Researcher: The target is antibiotic biosynthesis monooxygenase from Nocardia: MTNLVVVARVSATPADADELERRLRLLSDASKTEPGCLEYEVFRSSEHPERFVSIEKYTDADAFAAHRETEHFHSIGLAQVIPMLATRDIQVYPADSRLG

The starting antibody Fv, numbered sequentially along each chain, is: VH: EVQLQQSGAELVRAGSSVKMSCKASGYTFTSSYMNWVKQRPGQGLEWIGYISPKYGKTKYNEKFKGKTTLTVDKSSSTAYMQLRSLTSEDSAVYFCARDDGQGWFAILDYWGQGTTLTVSS VL: DIQMTQTTSSLSASLGDRVTISCRASQDLFGLVNWYQQKPDGTVSLLIYYNSKLASGVPSRFSGSGSGTDYSLTISNLEQEDIATYFCQQSPQLPPTFGGGTKLEIK

Modeller: All structures and effects here are a structural model's predictions, plausible but unverified by measurement.

Researcher: If heavy Y55->F, in CDR-H2, were the only change, would binding stay the same?

Modeller: No, it is predicted to increase. Both rings rest against target T13, M84, L85 and A86, but phenylalanine gives up the hydrogen bond to the M84 backbone. This mostly nonpolar patch may not repay the cost of stripping water from a hydroxyl. The variant becomes the current lead.

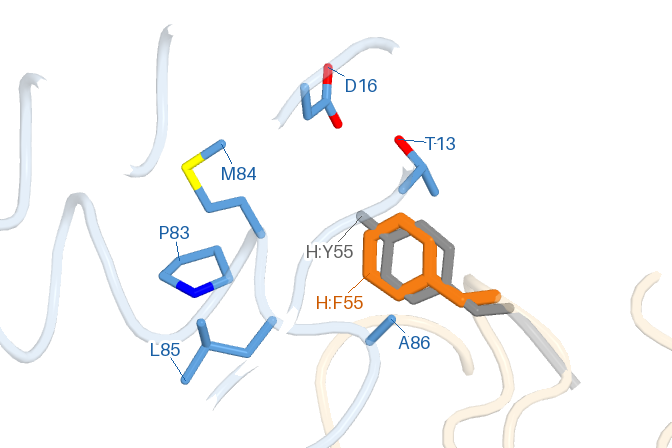
Heavy Y55->F beside target T13 and M84 to A86, with the old side chain gray, the new one orange and target residues blue. Dashes in these pictures mark polar contacts in a single prediction; only those that persist from model to model count as bonds in the text.

Researcher: Judge light P92->D, in CDR-L3: does binding drop?

Modeller: Yes, the prediction drops. Aspartate keeps proline's packing and backbone hydrogen bond with target V92, so the contacts don't explain it. A charge beside valine may be costly. Proline stays.

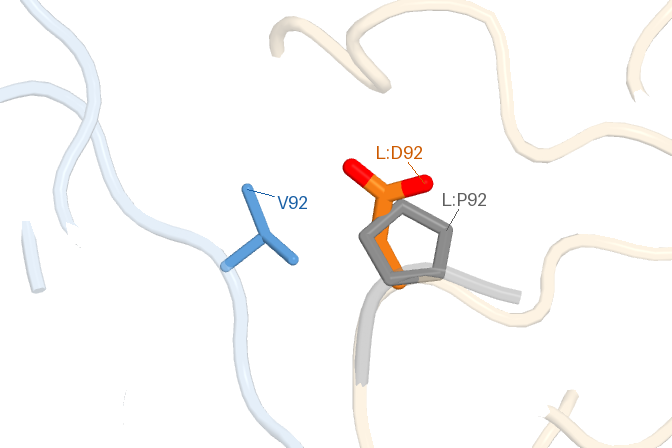
Light P92->D beside target V92.

Researcher: What does light F30->Y/Y50->V do to binding?

Modeller: A predicted decline. In CDR-L1, F30 lies against target L4, A61, V92, Y93 and P94, and tyrosine loses P94. In CDR-L2, Y50 leans on target R68, which the shorter valine hardly reaches. Either loss could be responsible, and neither swap is kept.

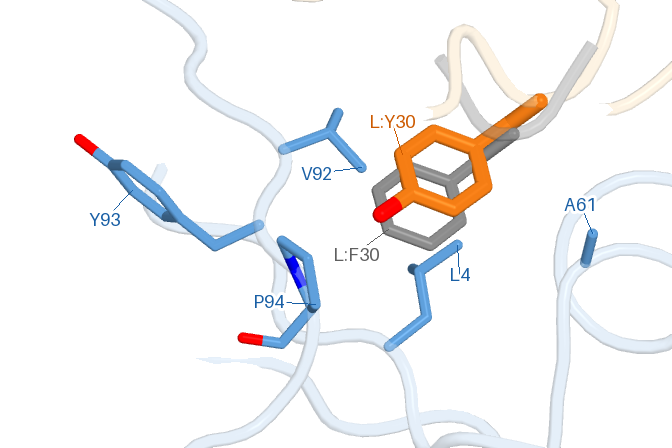
Light F30->Y among target L4, A61 and V92 to P94.

Researcher: Would heavy S52->Y/K57->N, both in CDR-H2, leave binding unchanged?

Modeller: No, it is expected to fall sharply. S52 only grazes target L85 and A86, while tyrosine presses on L85. Asparagine keeps lysine's contacts with A86 and T87. However, heavy Y33 loses its hydrogen bond to the L85 backbone and heavy W104 leaves target V81, suggesting that the added bulk displaces its neighbours. The lead stands.

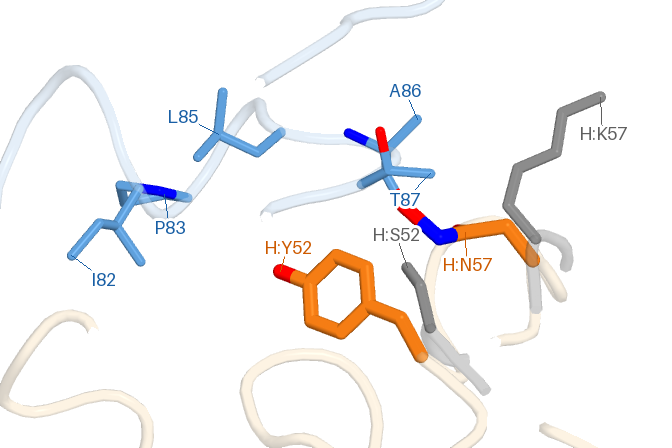
Heavy S52->Y/K57->N near target L85, A86 and T87.

Researcher: Does binding drop with heavy S52->L/F55->Y?

Modeller: Yes, steeply in the model. Leucine settles against target A86, the restored tyrosine lacks phenylalanine's contacts with M84 and L85, and heavy Y33 again loses its backbone bond. Light Q93 gains target Y93, but both swaps are discarded. Tyrosine at 55 is already the less favored ring, yet the same bond breaking with both larger residues at 52 suggests little room there.

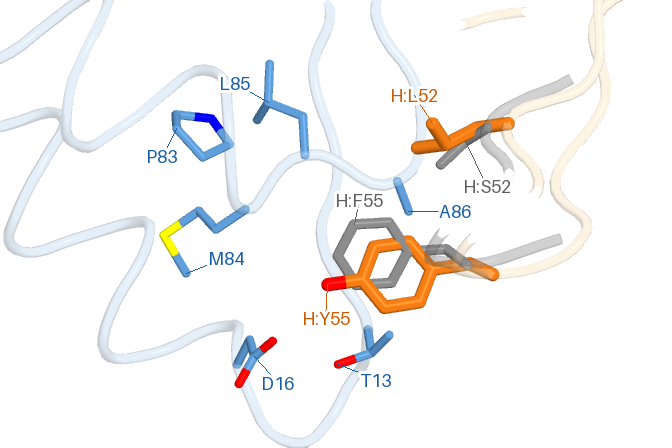
Heavy S52->L/F55->Y near target T13 and M84 to A86.

Researcher: How would you sum up heavy Y33->K, in CDR-H1?

Modeller: A large predicted decline. Tyrosine bonds to the target L85 backbone and lies against R88. Lysine does neither and brings a positive charge near that arginine, which probably repels it. Heavy W104 also loses target V81 and L85, though light Q93 gains Y93. Y33 stays.

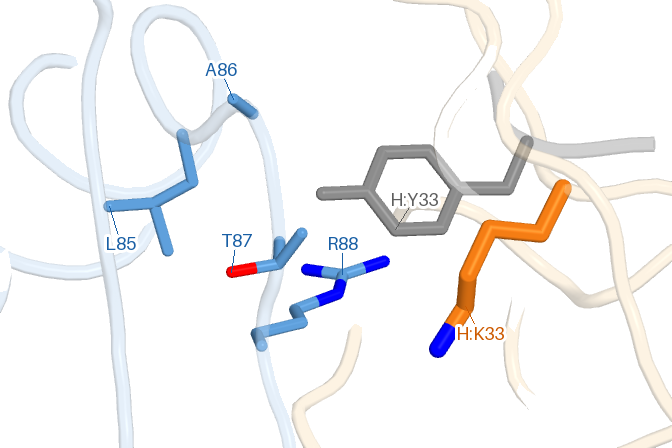
Heavy Y33->K facing target L85 to R88.

Researcher: If light K53->N/P92->L were the only differences from the current lead, would binding hold?

Modeller: No, computed binding decreases. Asparagine in CDR-L2 gives up lysine's salt bridge with target E69. Leucine still touches target V92 but loses proline's backbone bond to it. Nearby contacts rearrange, with heavy F105 leaving target F64 and V92. The swaps can't be judged separately, and neither is kept.

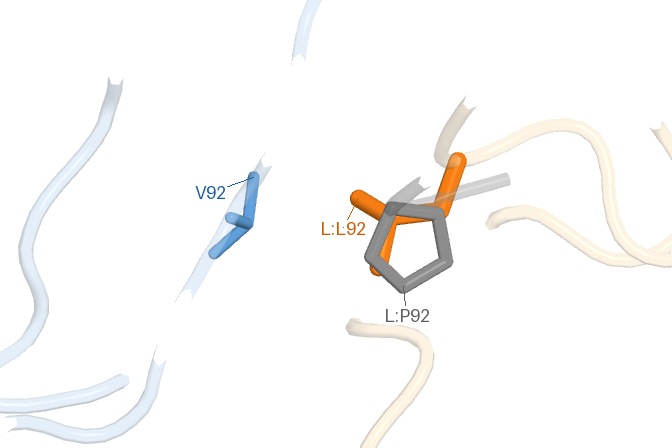
Light P92->L beside target V92.

Researcher: Judge heavy K57->S/G103->S: does binding drop?

Modeller: No, it is predicted to climb substantially. Lysine lies along target A86 and T87, whereas serine touches A86 and hydrogen-bonds to its backbone. In CDR-H3, glycine's backbone bond to target R88 gives way to light contact with L78, I82 and R88. Light Q93 also gains target Y93. A short polar side chain plausibly suits the backbone at A86, but neither swap can take sole credit. Both enter the current lead.

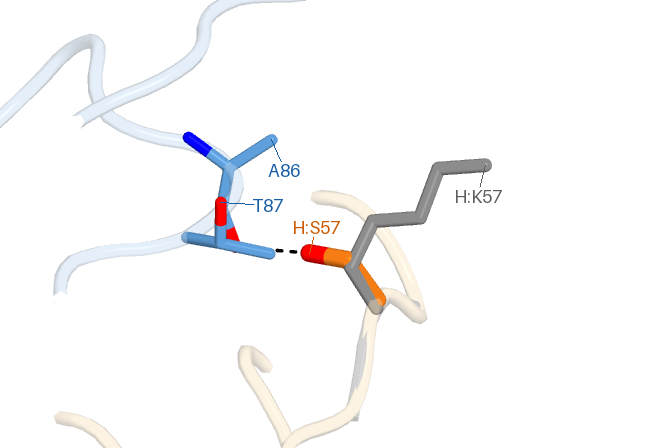
Heavy K57->S beside target A86 and T87.

Researcher: What is the effect of heavy S103->Q?

Modeller: None, or nearly so, in the prediction. Like serine, glutamine only brushes target L78, I82 and R88, so its extra length seems to buy nothing. Light L32 loses target F64 without evident cost. Serine stays.

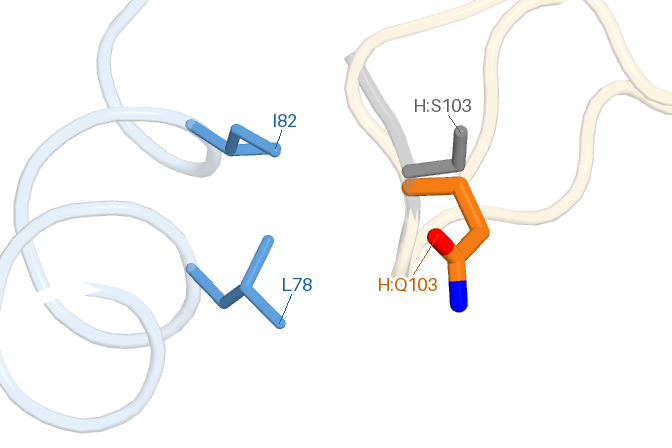
Heavy S103->Q near target L78 and I82.

Researcher: Would binding stay the same with heavy W104->F/light P92->A?

Modeller: No, it is expected to increase. In CDR-H3, phenylalanine covers the same hydrophobic patch as tryptophan: target F73, G77, V81, I82, L85 and I90. Alanine keeps the backbone bond to target V92 and gives up packing there, while light L32 picks up that valine. Smaller side chains may fit more comfortably, though the contacts don't show which swap helps. Both join the current lead.

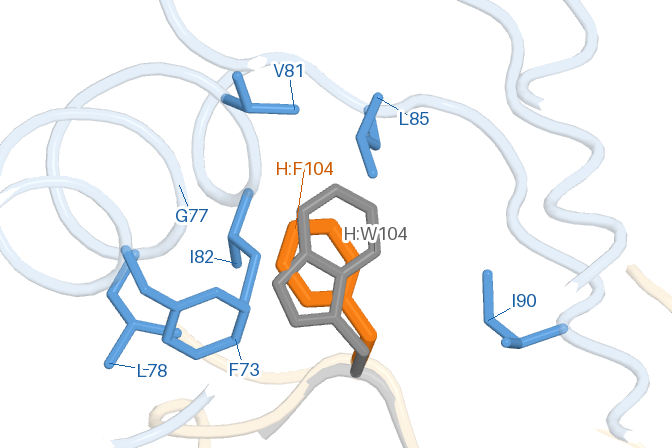
Heavy W104->F among target F73, G77, V81, I82, L85 and I90.

Researcher: Does binding drop with heavy Y33->F/Y50->D?

Modeller: Yes, modelled binding drops. Phenylalanine still rests on target R88 but has no hydroxyl for the L85 backbone. Aspartate, in CDR-H2, loses tyrosine's bond to the R88 backbone and scarcely meets that residue, despite their opposite charges. Reach and hydrogen bonding appear to matter here, so both tyrosines stay.

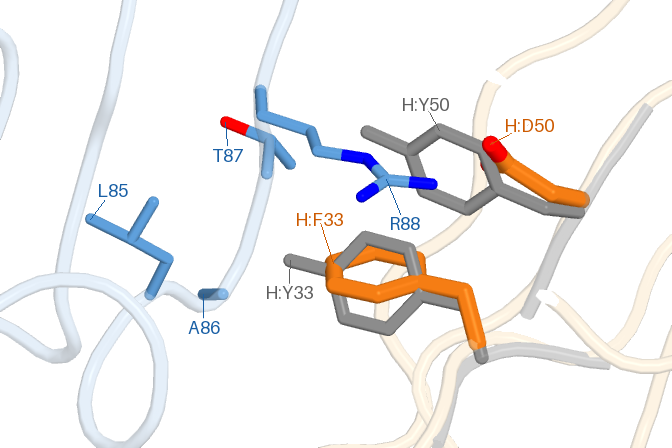
Heavy Y33->F/Y50->D along target L85 to R88.

Researcher: Give me a word for light F30->L/L32->H, both in CDR-L1.

Modeller: Decline, by prediction. Leucine at 30 loses the ring's contact with target A61. Histidine keeps V92, adds F64 and hydrogen-bonds to R68. However, light L94 loses its backbone bond to target Q91, and heavy F104 leaves G77. The new contacts apparently don't make up for these losses, and the lead is unchanged.

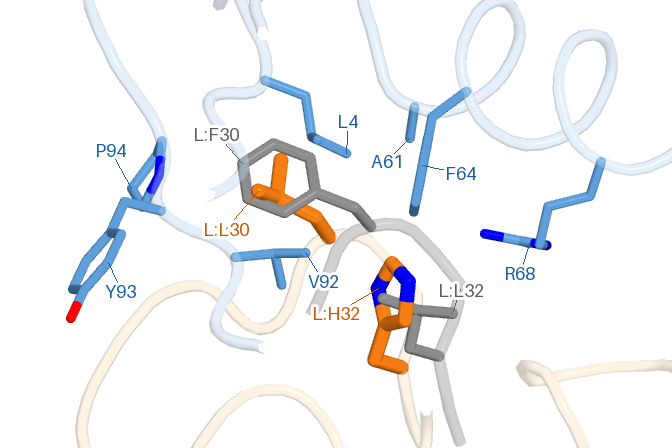
Light F30->L/L32->H near target L4, A61, F64, R68 and V92 to P94.

Researcher: Would heavy F55->I/light L32->W leave binding as it is?

Modeller: No, it is predicted to fall greatly, and the model cannot place the antibody with confidence. The lead has F55 on target T13 and M84 to A86, and L32 on V92. Losing a flat ring or crowding in a large one might disrupt the fit, but there are no reliable new contacts to check. Both are set aside.

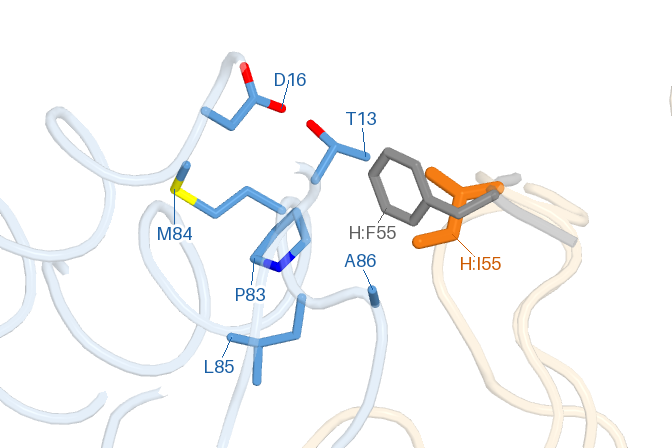
Heavy F55->I near target T13 and M84 to A86.

Researcher: Judge heavy Y50->R/light Y50->L: does binding drop?

Modeller: Yes, in the model it does. Arginine keeps the bond to the target R88 backbone, but heavy D99 loses its salt bridge with R88, heavy Y33 its bond to L85, and heavy S57 its packing on A86. The added positive charge may unsettle this network. Leucine mostly loses tyrosine's contact with target R68. Heavy K59 gains a salt bridge with target D89 and heavy F105 reaches R68, yet the lead stands.

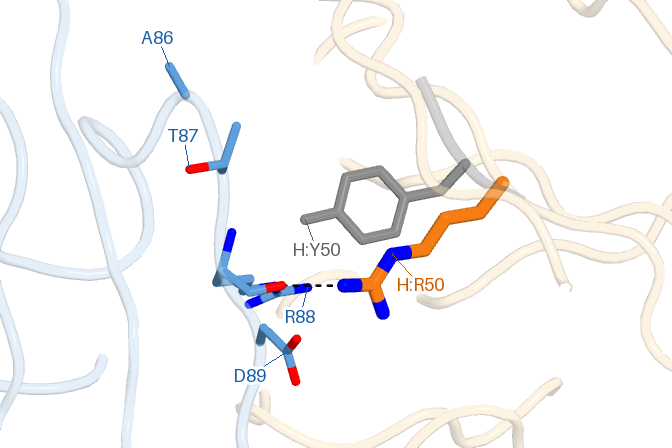
Heavy Y50->R beside target A86 to D89.

Researcher: How would you sum up heavy K54->S/S103->R?

Modeller: A steep predicted decline. In the current lead, K54 in CDR-H2 hydrogen-bonds to the target P83 backbone, and the S103 backbone now bonds to R88. Neither replacement makes a lasting contact. Serine is probably too short, and arginine may be repelled by R88, though the two effects can't be separated. Neither is kept.

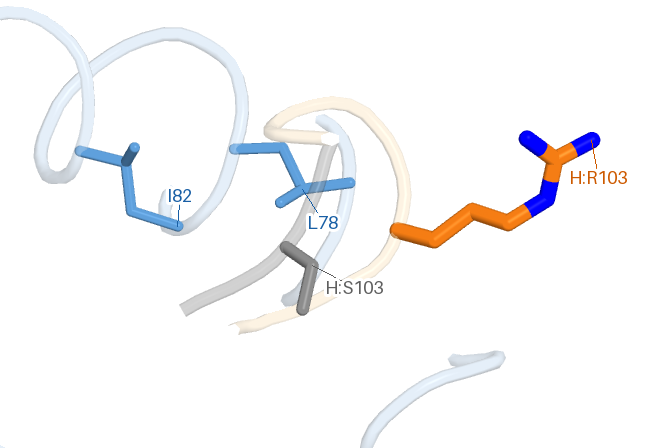
Heavy S103->R near target L78 and I82.

Researcher: Which design comes out best?

Modeller: The one carrying heavy Y55->F/K57->S/G103->S/W104->F and light P92->A. It has a confidently modelled interface and is predicted to bind far better than the start: VH: EVQLQQSGAELVRAGSSVKMSCKASGYTFTSSYMNWVKQRPGQGLEWIGYISPKFGSTKYNEKFKGKTTLTVDKSSSTAYMQLRSLTSEDSAVYFCARDDGQSFFAILDYWGQGTTLTVSS VL: DIQMTQTTSSLSASLGDRVTISCRASQDLFGLVNWYQQKPDGTVSLLIYYNSKLASGVPSRFSGSGSGTDYSLTISNLEQEDIATYFCQQSAQLPPTFGGGTKLEIK

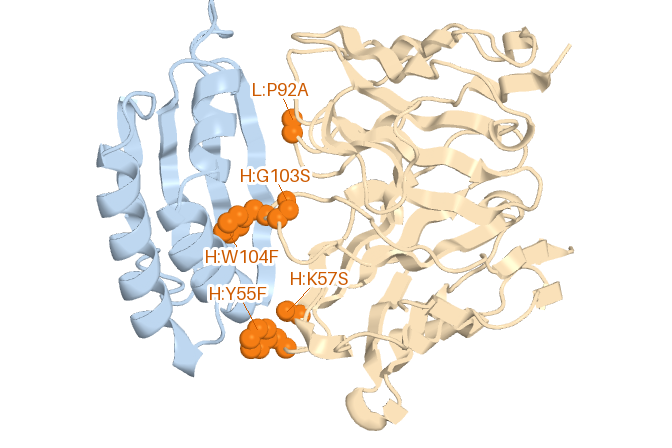
The final complex, with the target pale blue, the binder pale orange and side chains that differ from the start as orange spheres.

Researcher: What does this target want from a binder?

Modeller: The predictions favor aromatic rings on its nonpolar patches: phenylalanines at heavy 55 against target M84 to A86, heavy 104 against F73, V81 and I82, heavy 105 against F64, I90 and V92, and light 30 against L4, A61 and P94.

They also favor hydrogen bonds to the target backbone from P83 to V92, supplied by heavy Y33, Y50, K54 and S57 and by light residues 92 to 94. Heavy D99 pairs with target R88, light K53 pairs with E69, and light Y50 supports R68. Small residues appear to suit heavy 52 and 57 and light 92, while heavy 103 accepts serine or glutamine.

The predictions argue against positive charge near target R88, an acid beside V92, bulk at heavy 52, and removing tyrosine hydroxyls at heavy 33 and 50. Much of this rests on paired swaps, so it is less certain for any single position.